The target is a PPOX class probable F420-dependent enzyme from the Terrabacteria group.

Target sequence: MTEKATIPDEYKELLDAPVAILATNGPSGRPQVSAISFLYDAEDGLIKISLNDTRQKMKNLRRDPKCTLLIVDPQTPFRTLEIRADAEIQPDPDFSWCARIGQGKYNADFRVHDKPGETRSLVILHPKRVVGTDLRR

Starting minibinder sequence: GDEDQRKLRRIAREHAAIAREYNSELAKGRLTVPLLDRMIAGIKELIRALHKLNVSDEQRERALDALIVLEAVVSWARGKVAAEDKRRQ

The two are predicted to dock like this:
Amino acid sequence: MTEKATIPDEYKELLDAPVAILATNGPSGRPQVSAISFLYDAEDGLIKISLNDTRQKMKNLRRDPKCTLLIVDPQTPFRTLEIRADAEIQPDPDFSWCARIGQGKYNADFRVHDKPGETRSLVILHPKRVVGTDLRR
Amino acid sequence: GDEDQRKLRRIAREHAAIAREYNSELAKGRLTVPLLDRMIAGIKELIRALHKLNVSDEQRERALDALIVLEAVVSWARGKVAAEDKRRQ
Repeated sequence: MTEKATIPDEYKELLDAPVAILATNGPSGRPQVSAISFLYDAEDGLIKISLNDTRQKMKNLRRDPKCTLLIVDPQTPFRTLEIRADAEIQPDPDFSWCARIGQGKYNADFRVHDKPGETRSLVILHPKRVVGTDLRR
Repeated sequence: GDEDQRKLRRIAREHAAIAREYNSELAKGRLTVPLLDRMIAGIKELIRALHKLNVSDEQRERALDALIVLEAVVSWARGKVAAEDKRRQ
């Protein structure tokens, strides 16, 4: 039985950050990285991301669910939280997760910029390894 | 076309200008809800303009990612400032 990776308490404040870097595996295996919005759901302790189904990040995750999320402390570049994870993808056909993440954390309607007919999915990150680093210590 | 590439570069310059203003006002402790609302409106206009352009999928995705990130940061900051304003009352 494999132990679930957990986020150390001293790094949990970083989960309120507005941006994280998500690394996914491109078609050739070359990593692709981008800044993304995310929510830490305290009910189950998992990172949740709303993605438009047409985006390259989504195509990458469907092909290979292995990914890494990096949060850099907004107050100092020397403090980071890295979450190595497997992505689980669930359709969000009524857009309820898009609304919970966008409106709830960001005061934003993420769908305002989607084209008519485009869909969104919920991406749930299942951590395999969590590494907090603080080089000031 | 050439006109679309010029418009894309204009969108990039406007995005950078909003980002610079945000950083400047943050550093001075002068972020307010009305200022952040104006920035959000401006970013939304840039995203709408981007979607009208005939540019490559790669160019569109990169530009959209940059604009969405700035909008998310500004919107997140608006929530924080609004909450701070409420606590002071």

All structures and changes in binding described here come from computation, not from measurement.

## Mutant 1: p.Glu61Asp

The starting design is our baseline. On its third helix, Glu61 forms a salt bridge with the target's Arg55 and a hydrogen bond to the backbone of target Gln56. What happens if we shorten this acid to aspartate?

Result: The swap is predicted to be tolerated, and the baseline stays. Asp61 keeps the salt bridge and trades the Gln56 bond for a backbone hydrogen bond with Arg55, so the extra reach seems unnecessary.

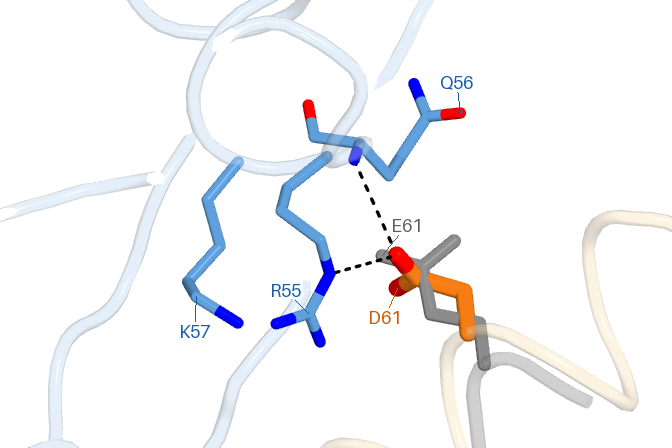
Binder swap p.Glu61Asp, with the old side chain in gray, the new one in orange, and target Arg55, Gln56 and Lys57 in blue. These views use one predicted model apiece and draw its polar contacts as dashes; the text follows the consensus of the predictions, so the two can differ.

## Mutant 2: p.Ile47His

Ile47, on the binder's second helix, rests against the target's His113. How does a more polar histidine ring fare in its place?

Result: Predicted binding is about the same, so Ile47 stays. His47 also lies against His113, and binder His51 gains contact with target Lys115. The ring probably offers enough surface to stand in for isoleucine.

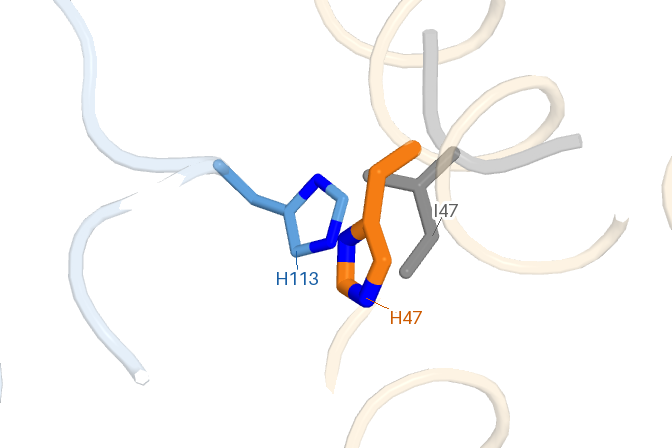
Binder swap p.Ile47His beside target His113.

## Mutant 3: p.Asp65Arg

Asp65, on the binder's third helix, forms salt bridges with target Arg55 and Lys57. What follows when arginine reverses its charge?

Result: This is predicted to weaken binding greatly, and Asp65 is retained. The mutant has no reliable placement on the target, so its contacts are unknown. A positive side chain facing these positive residues would plausibly turn attraction into repulsion.

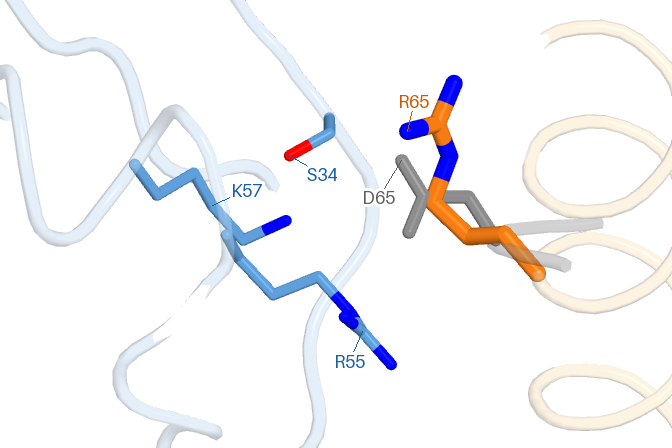
Binder swap p.Asp65Arg with target Ser34, Arg55 and Lys57.

## Mutant 4: p.Asp65Trp

Suppose the same aspartate, paired with target Arg55 and Lys57, becomes a large, neutral tryptophan. What would you expect?

Result: The swap is predicted to be severely damaging and is dropped. Again, no dependable bound structure emerges. Since a neutral replacement also fares badly, loss of the salt bridges is a likely shared cause, although both replacements add bulk as well.

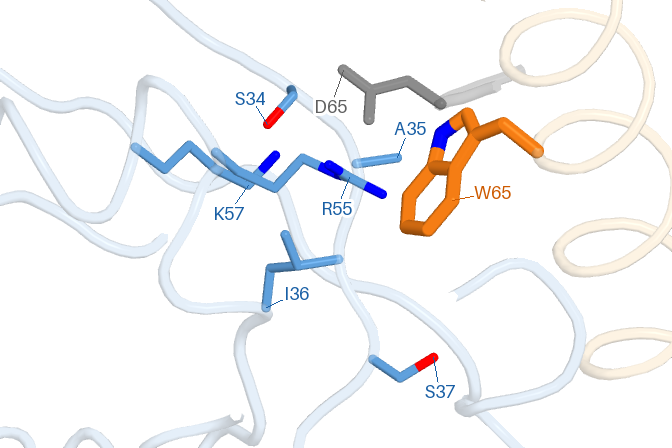
Binder swap p.Asp65Trp with target Ser34 to Ser37, Arg55 and Lys57.

## Mutant 5: p.Glu61Ser

Binder Glu61 also pairs with target Arg55, while bonding to the backbone of neighbouring Gln56. What if a small, uncharged serine takes over?

Result: Binding is predicted to be essentially unchanged, and the baseline stands. Ser61 makes no lasting contact with the target, which suggests that the glutamate adds little overall. A salt bridge can be worth little when water serves its partners nearly as well.

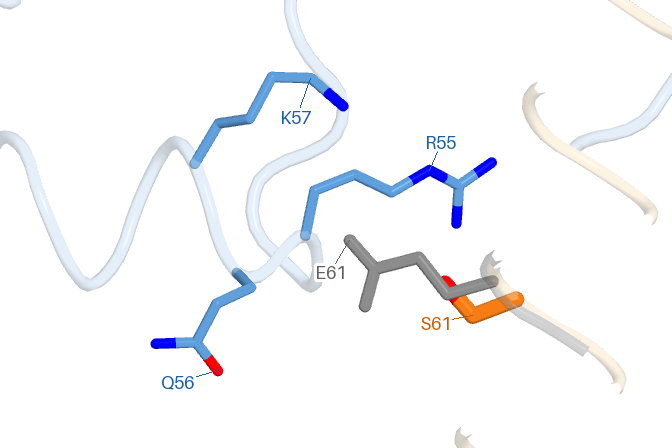
Binder swap p.Glu61Ser near target Arg55, Gln56 and Lys57.

## Mutant 6: p.Ile68Trp

Ile68, on the binder's third helix, only grazes target Arg55. What does the much larger tryptophan do here?

Result: It is predicted to weaken binding, so Ile68 remains. The modelled complex is too uncertain to read contacts from. One possibility is that the rigid indole needs more room than this position offers.

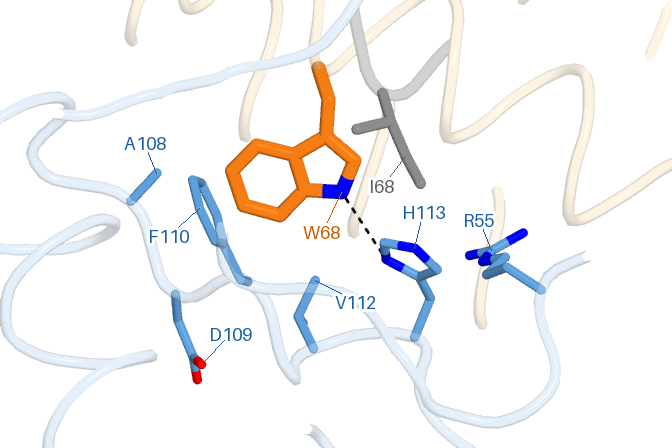
Binder swap p.Ile68Trp among target residues including Arg55, Phe110 and His113.

## Mutant 7: p.Lys80Tyr

Farther along that helix, binder Lys80 has no consistent contact with the target. How does exchanging it for tyrosine affect the design?

Result: The exchange is predicted to be damaging and is not kept. No trustworthy binding arrangement is found, and the original contacts do not explain why.

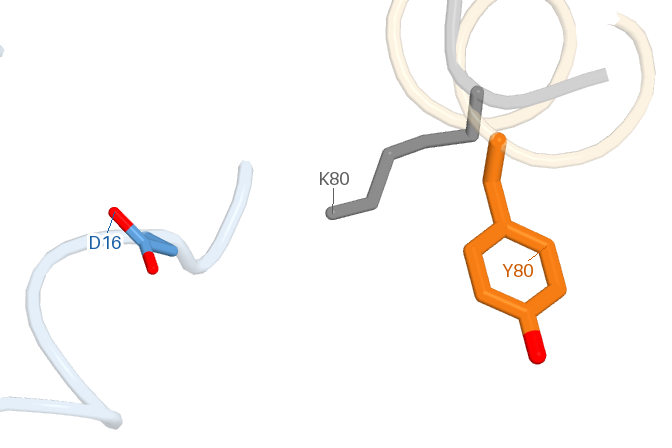
Binder swap p.Lys80Tyr with target Asp16.

## Mutant 8: p.Gly79Thr

Next door, binder Gly79 just brushes the target's loop residue Asn107. What comes of giving it threonine's small, branched side chain?

Result: Threonine is predicted to be tolerated, with no gain to carry forward. It lightly touches target Lys105, Tyr106 and Asn107, probably too glancingly to matter.

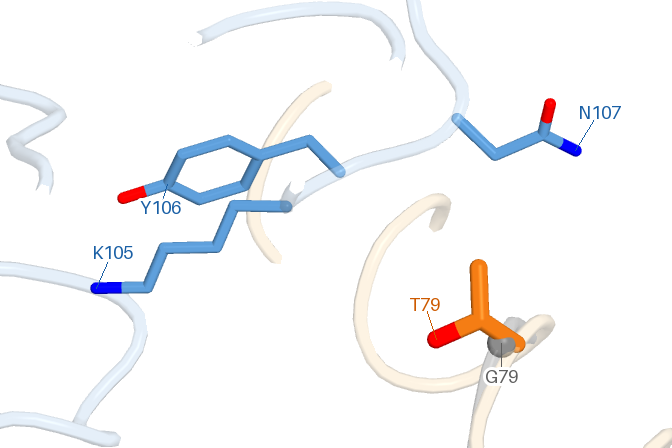
Binder swap p.Gly79Thr beside target Lys105, Tyr106 and Asn107.

## Mutant 9: p.Val69Lys

Val69, on the binder's third helix, sits against Ala35 in a target strand. How does a long, positively charged lysine compare?

Result: Lysine is predicted to weaken binding, and valine stays. The binder cannot be placed with confidence. A likely difficulty is that alanine's methyl group offers a charged side chain nothing in return for the water it must shed.

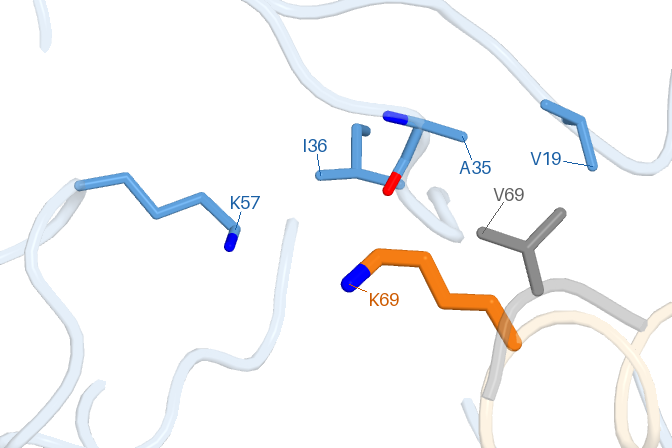
Binder swap p.Val69Lys with target Val19, Ala35, Ile36 and Lys57.

## Mutant 10: p.Glu71Leu

Glu71, on the binder's third helix, lies against target His113 and hydrogen-bonds to it. What happens with nonpolar leucine in this spot?

Result: The swap is predicted to strengthen binding, and this mutant becomes the baseline. Leu71 only skims target Val112 and His113, but binder His51 now meets target Lys115, and binder Leu64 meets target Arg55. The site may suit a nonpolar group better than a partly buried charge, even one with a hydrogen bond.

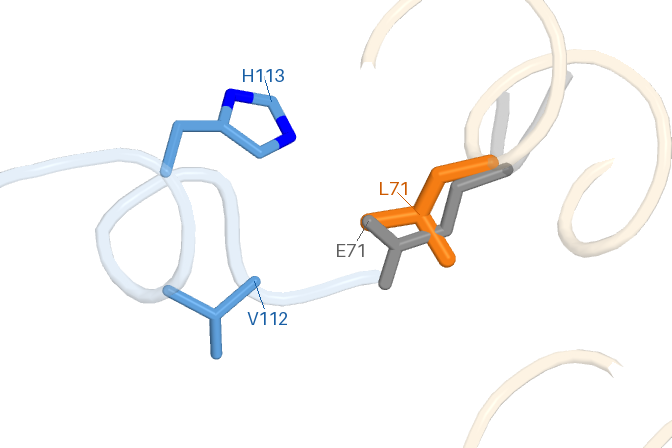
Binder swap p.Glu71Leu beside target Val112 and His113.

## Mutant 11: p.Ile47Thr

With Leu71 in place, binder Ile47 still leans on target His113. Threonine is similarly branched, but smaller and polar. Which way does the prediction go?

Result: Threonine is predicted to be strongly damaging, so Ile47 is kept. Thr47 touches His113 and even hydrogen-bonds to it, while binder Leu64 loses its contact with target Arg55. Because polar histidine is tolerated in the starting design, reduced size is a likelier cause than polarity alone.

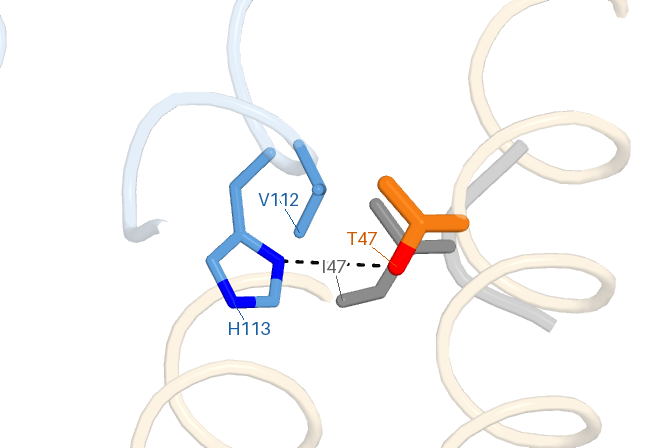
Binder swap p.Ile47Thr with target Val112 and His113.

## Mutant 12: p.Trp76Leu

Trp76, on the binder's third helix, nestles against target Pro18 and Tyr106 and hydrogen-bonds to the backbone of target Asp16. What is the effect of leucine, another hydrophobic residue?

Result: The swap is predicted to weaken binding sharply, and Trp76 stays. No bound arrangement is certain enough to inspect. Leucine lacks both the broad ring and its NH donor, and either loss could be responsible.

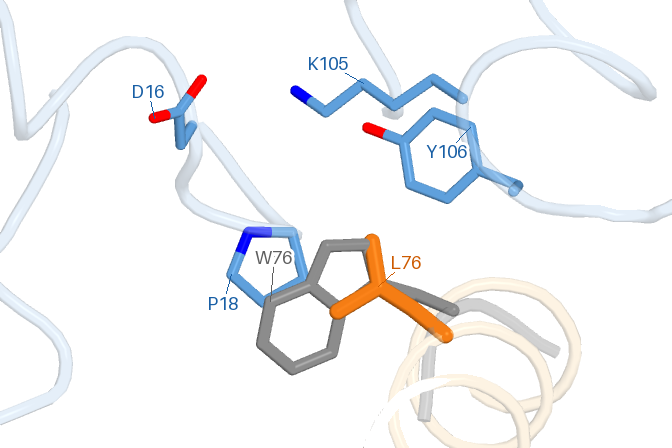
Binder swap p.Trp76Leu with target Asp16, Pro18, Lys105 and Tyr106.

## Mutant 13: p.Leu71Phe

Binder Leu71 makes only light contact with target Val112 and His113. What changes when it becomes an aromatic phenylalanine?

Result: Phenylalanine is predicted to be highly advantageous, and Phe71 enters the baseline. The ring settles against target Ala108, Val112 and His113. It probably covers a largely nonpolar patch that leucine only just reaches.

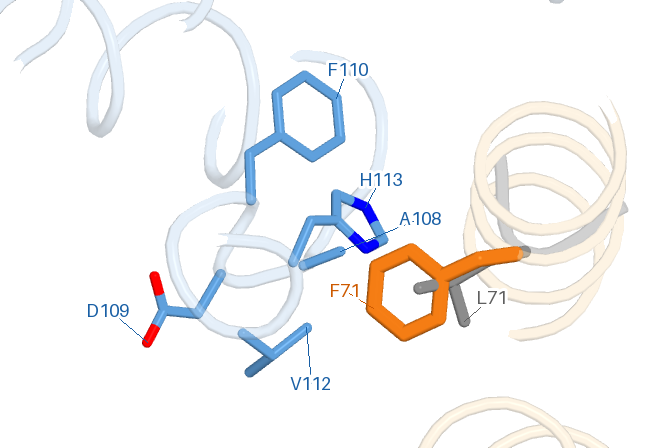
Binder swap p.Leu71Phe among target residues including Ala108, Val112 and His113.

## Mutant 14: p.Leu64Trp

Leu64, on the binder's third helix, lies alongside target Arg55. How does the design respond when this leucine becomes tryptophan?

Result: The prediction is for much weaker binding, so the baseline keeps Leu64. Trp64 contacts target His113 instead of Arg55. The bulky ring may not fit where leucine does, and its new contact apparently fails to compensate.

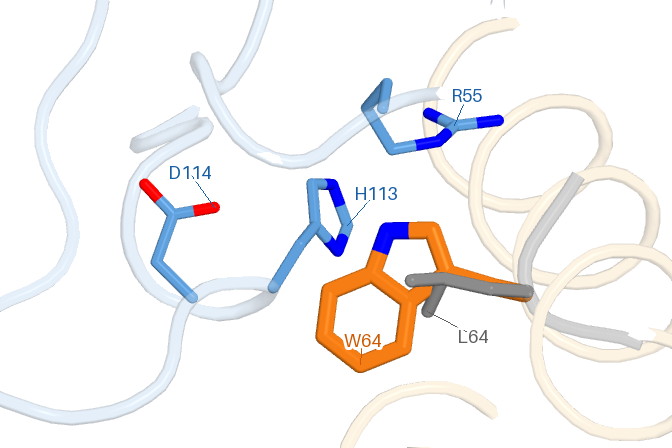
Binder swap p.Leu64Trp with target Arg55, His113 and Asp114.

## Mutant 15: p.Phe71Tyr

Binder Phe71 covers target Ala108, Val112 and His113. What does adding a hydroxyl to its ring do?

Result: Tyrosine is predicted to be tolerated but no better, and Phe71 remains. Tyr71 keeps those contacts, touches target Asp109 and hydrogen-bonds to its backbone. That bond may merely repay the cost of taking the hydroxyl out of water.

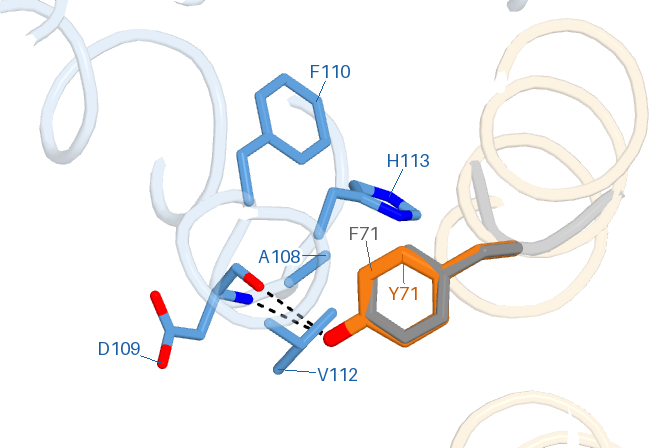
Binder swap p.Phe71Tyr among target residues including Ala108, Asp109, Val112 and His113.

## Mutant 16: p.Arg60Tyr

Early in the binder's third helix, Arg60 sits close to the target's loop residue Lys115, which is also positive. What do you expect from tyrosine here?

Result: This swap is predicted to strengthen binding, and Tyr60 joins Phe71 in the baseline. The ring rests on Lys115, while binder His51 gains contact with target Asp114 and binder Val73 with target Pro18. Relief of repulsion and the added packing may both contribute.

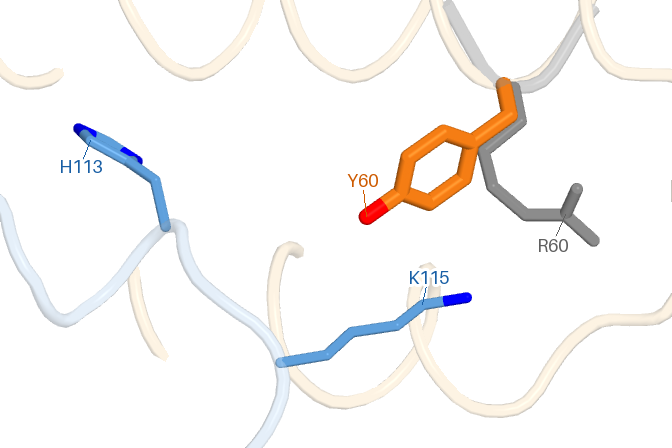
Binder swap p.Arg60Tyr beside target His113 and Lys115.

## Mutant 17: p.Tyr60Asp

Binder Tyr60 now lies against target Lys115. How does a short, negatively charged aspartate compare with the ring?

Result: Aspartate is predicted to be very damaging, and Tyr60 stays. Asp60 finds no stable partner on the target, and the interface shifts. The binder loses the contacts of its Ile47 with target Val112 and its His51 with target Asp114, along with the salt bridge from its Glu61 to target Arg55.

In exchange, binder Ala72 meets target Phe110, and binder Trp76 gains contact with target Lys105 and a backbone-to-backbone hydrogen bond with target Tyr106. Aspartate is probably too short to engage Lys115, so its opposite charge cannot replace the ring's packing.

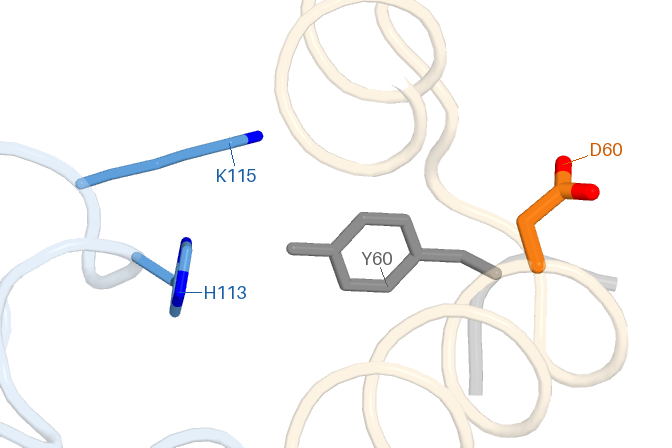
Binder swap p.Tyr60Asp beside target His113 and Lys115.

## Mutant 18: p.Phe71Thr

Consider again binder Phe71, set against target Ala108, Val112 and His113. What if threonine occupies that position?

Result: A large loss of binding strength is predicted, so Phe71 is retained. Thr71 has no persistent contact with the target. Together with the glutamate, leucine and tyrosine variants, this suggests that the patch rewards both reach and nonpolar surface.

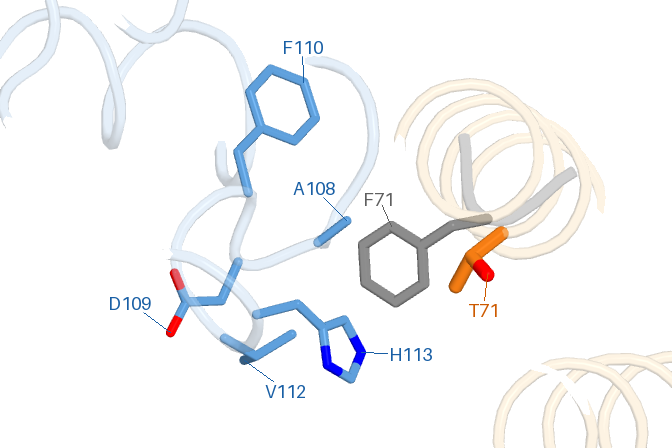
Binder swap p.Phe71Thr among target residues including Ala108, Val112 and His113.

## Mutant 19: p.Glu61Asp

In the baseline carrying Tyr60 and Phe71, Glu61 lies along target Arg55, forms a salt bridge with it and bonds to the backbone of target Gln56. How does aspartate fare in this setting?

Result: Once more it is predicted to be tolerated, and Glu61 stays. Asp61 makes a salt bridge and a backbone hydrogen bond with Arg55, while binder Val73 loses contact with target Pro18. These differences appear to be minor or to offset one another.

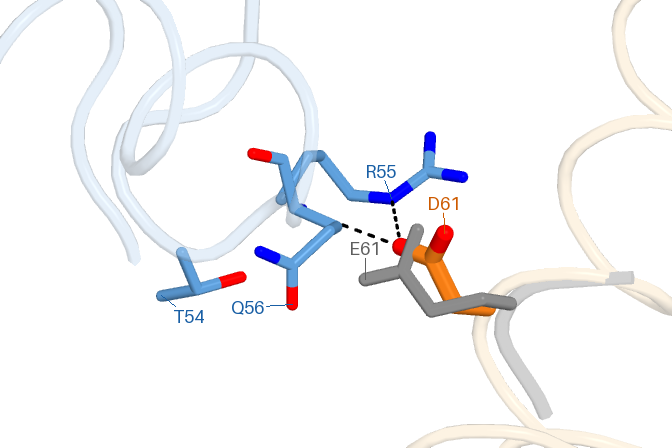
Binder swap p.Glu61Asp near target Thr54, Arg55 and Gln56.

## What does this target want from a binder?

The best design carries p.Arg60Tyr and p.Glu71Phe, the latter reached by way of leucine. It is predicted to bind far more strongly than the start, and its interface is modelled with confidence.

Final sequence: GDEDQRKLRRIAREHAAIAREYNSELAKGRLTVPLLDRMIAGIKELIRALHKLNVSDEQYERALDALIVLFAVVSWARGKVAAEDKRRQ

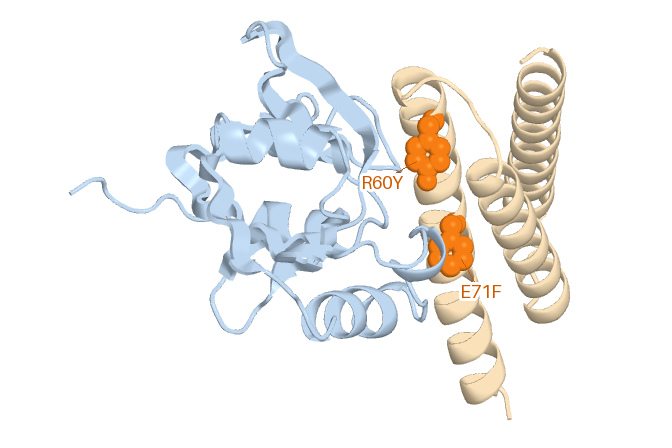
The whole final complex, with the target in pale blue, the binder in pale orange and its changed side chains, Tyr60 and Phe71, as orange spheres.

The predictions favor aromatic side chains at particular places on the binder's third helix: tyrosine at 60 against target Lys115, phenylalanine or tyrosine at 71 over target Ala108, Val112 and His113, and tryptophan at 76 against target Pro18 and Tyr106. They also favor keeping binder Asp65 opposite target Arg55 and Lys57, whereas position 61 accepts either acid or serine.

Around these, the binder fares best with the aliphatic Leu64, Ile68 and Val69, and with a side chain at 47 large enough to cover target His113, such as isoleucine or histidine. Position 79 accepts glycine or threonine. The predictions argue against shrinking the aromatic residues, replacing Asp65 with a bulky neutral or positive residue, and placing threonine at 47, tryptophan at 64 or 68, lysine at 69 or tyrosine at 80.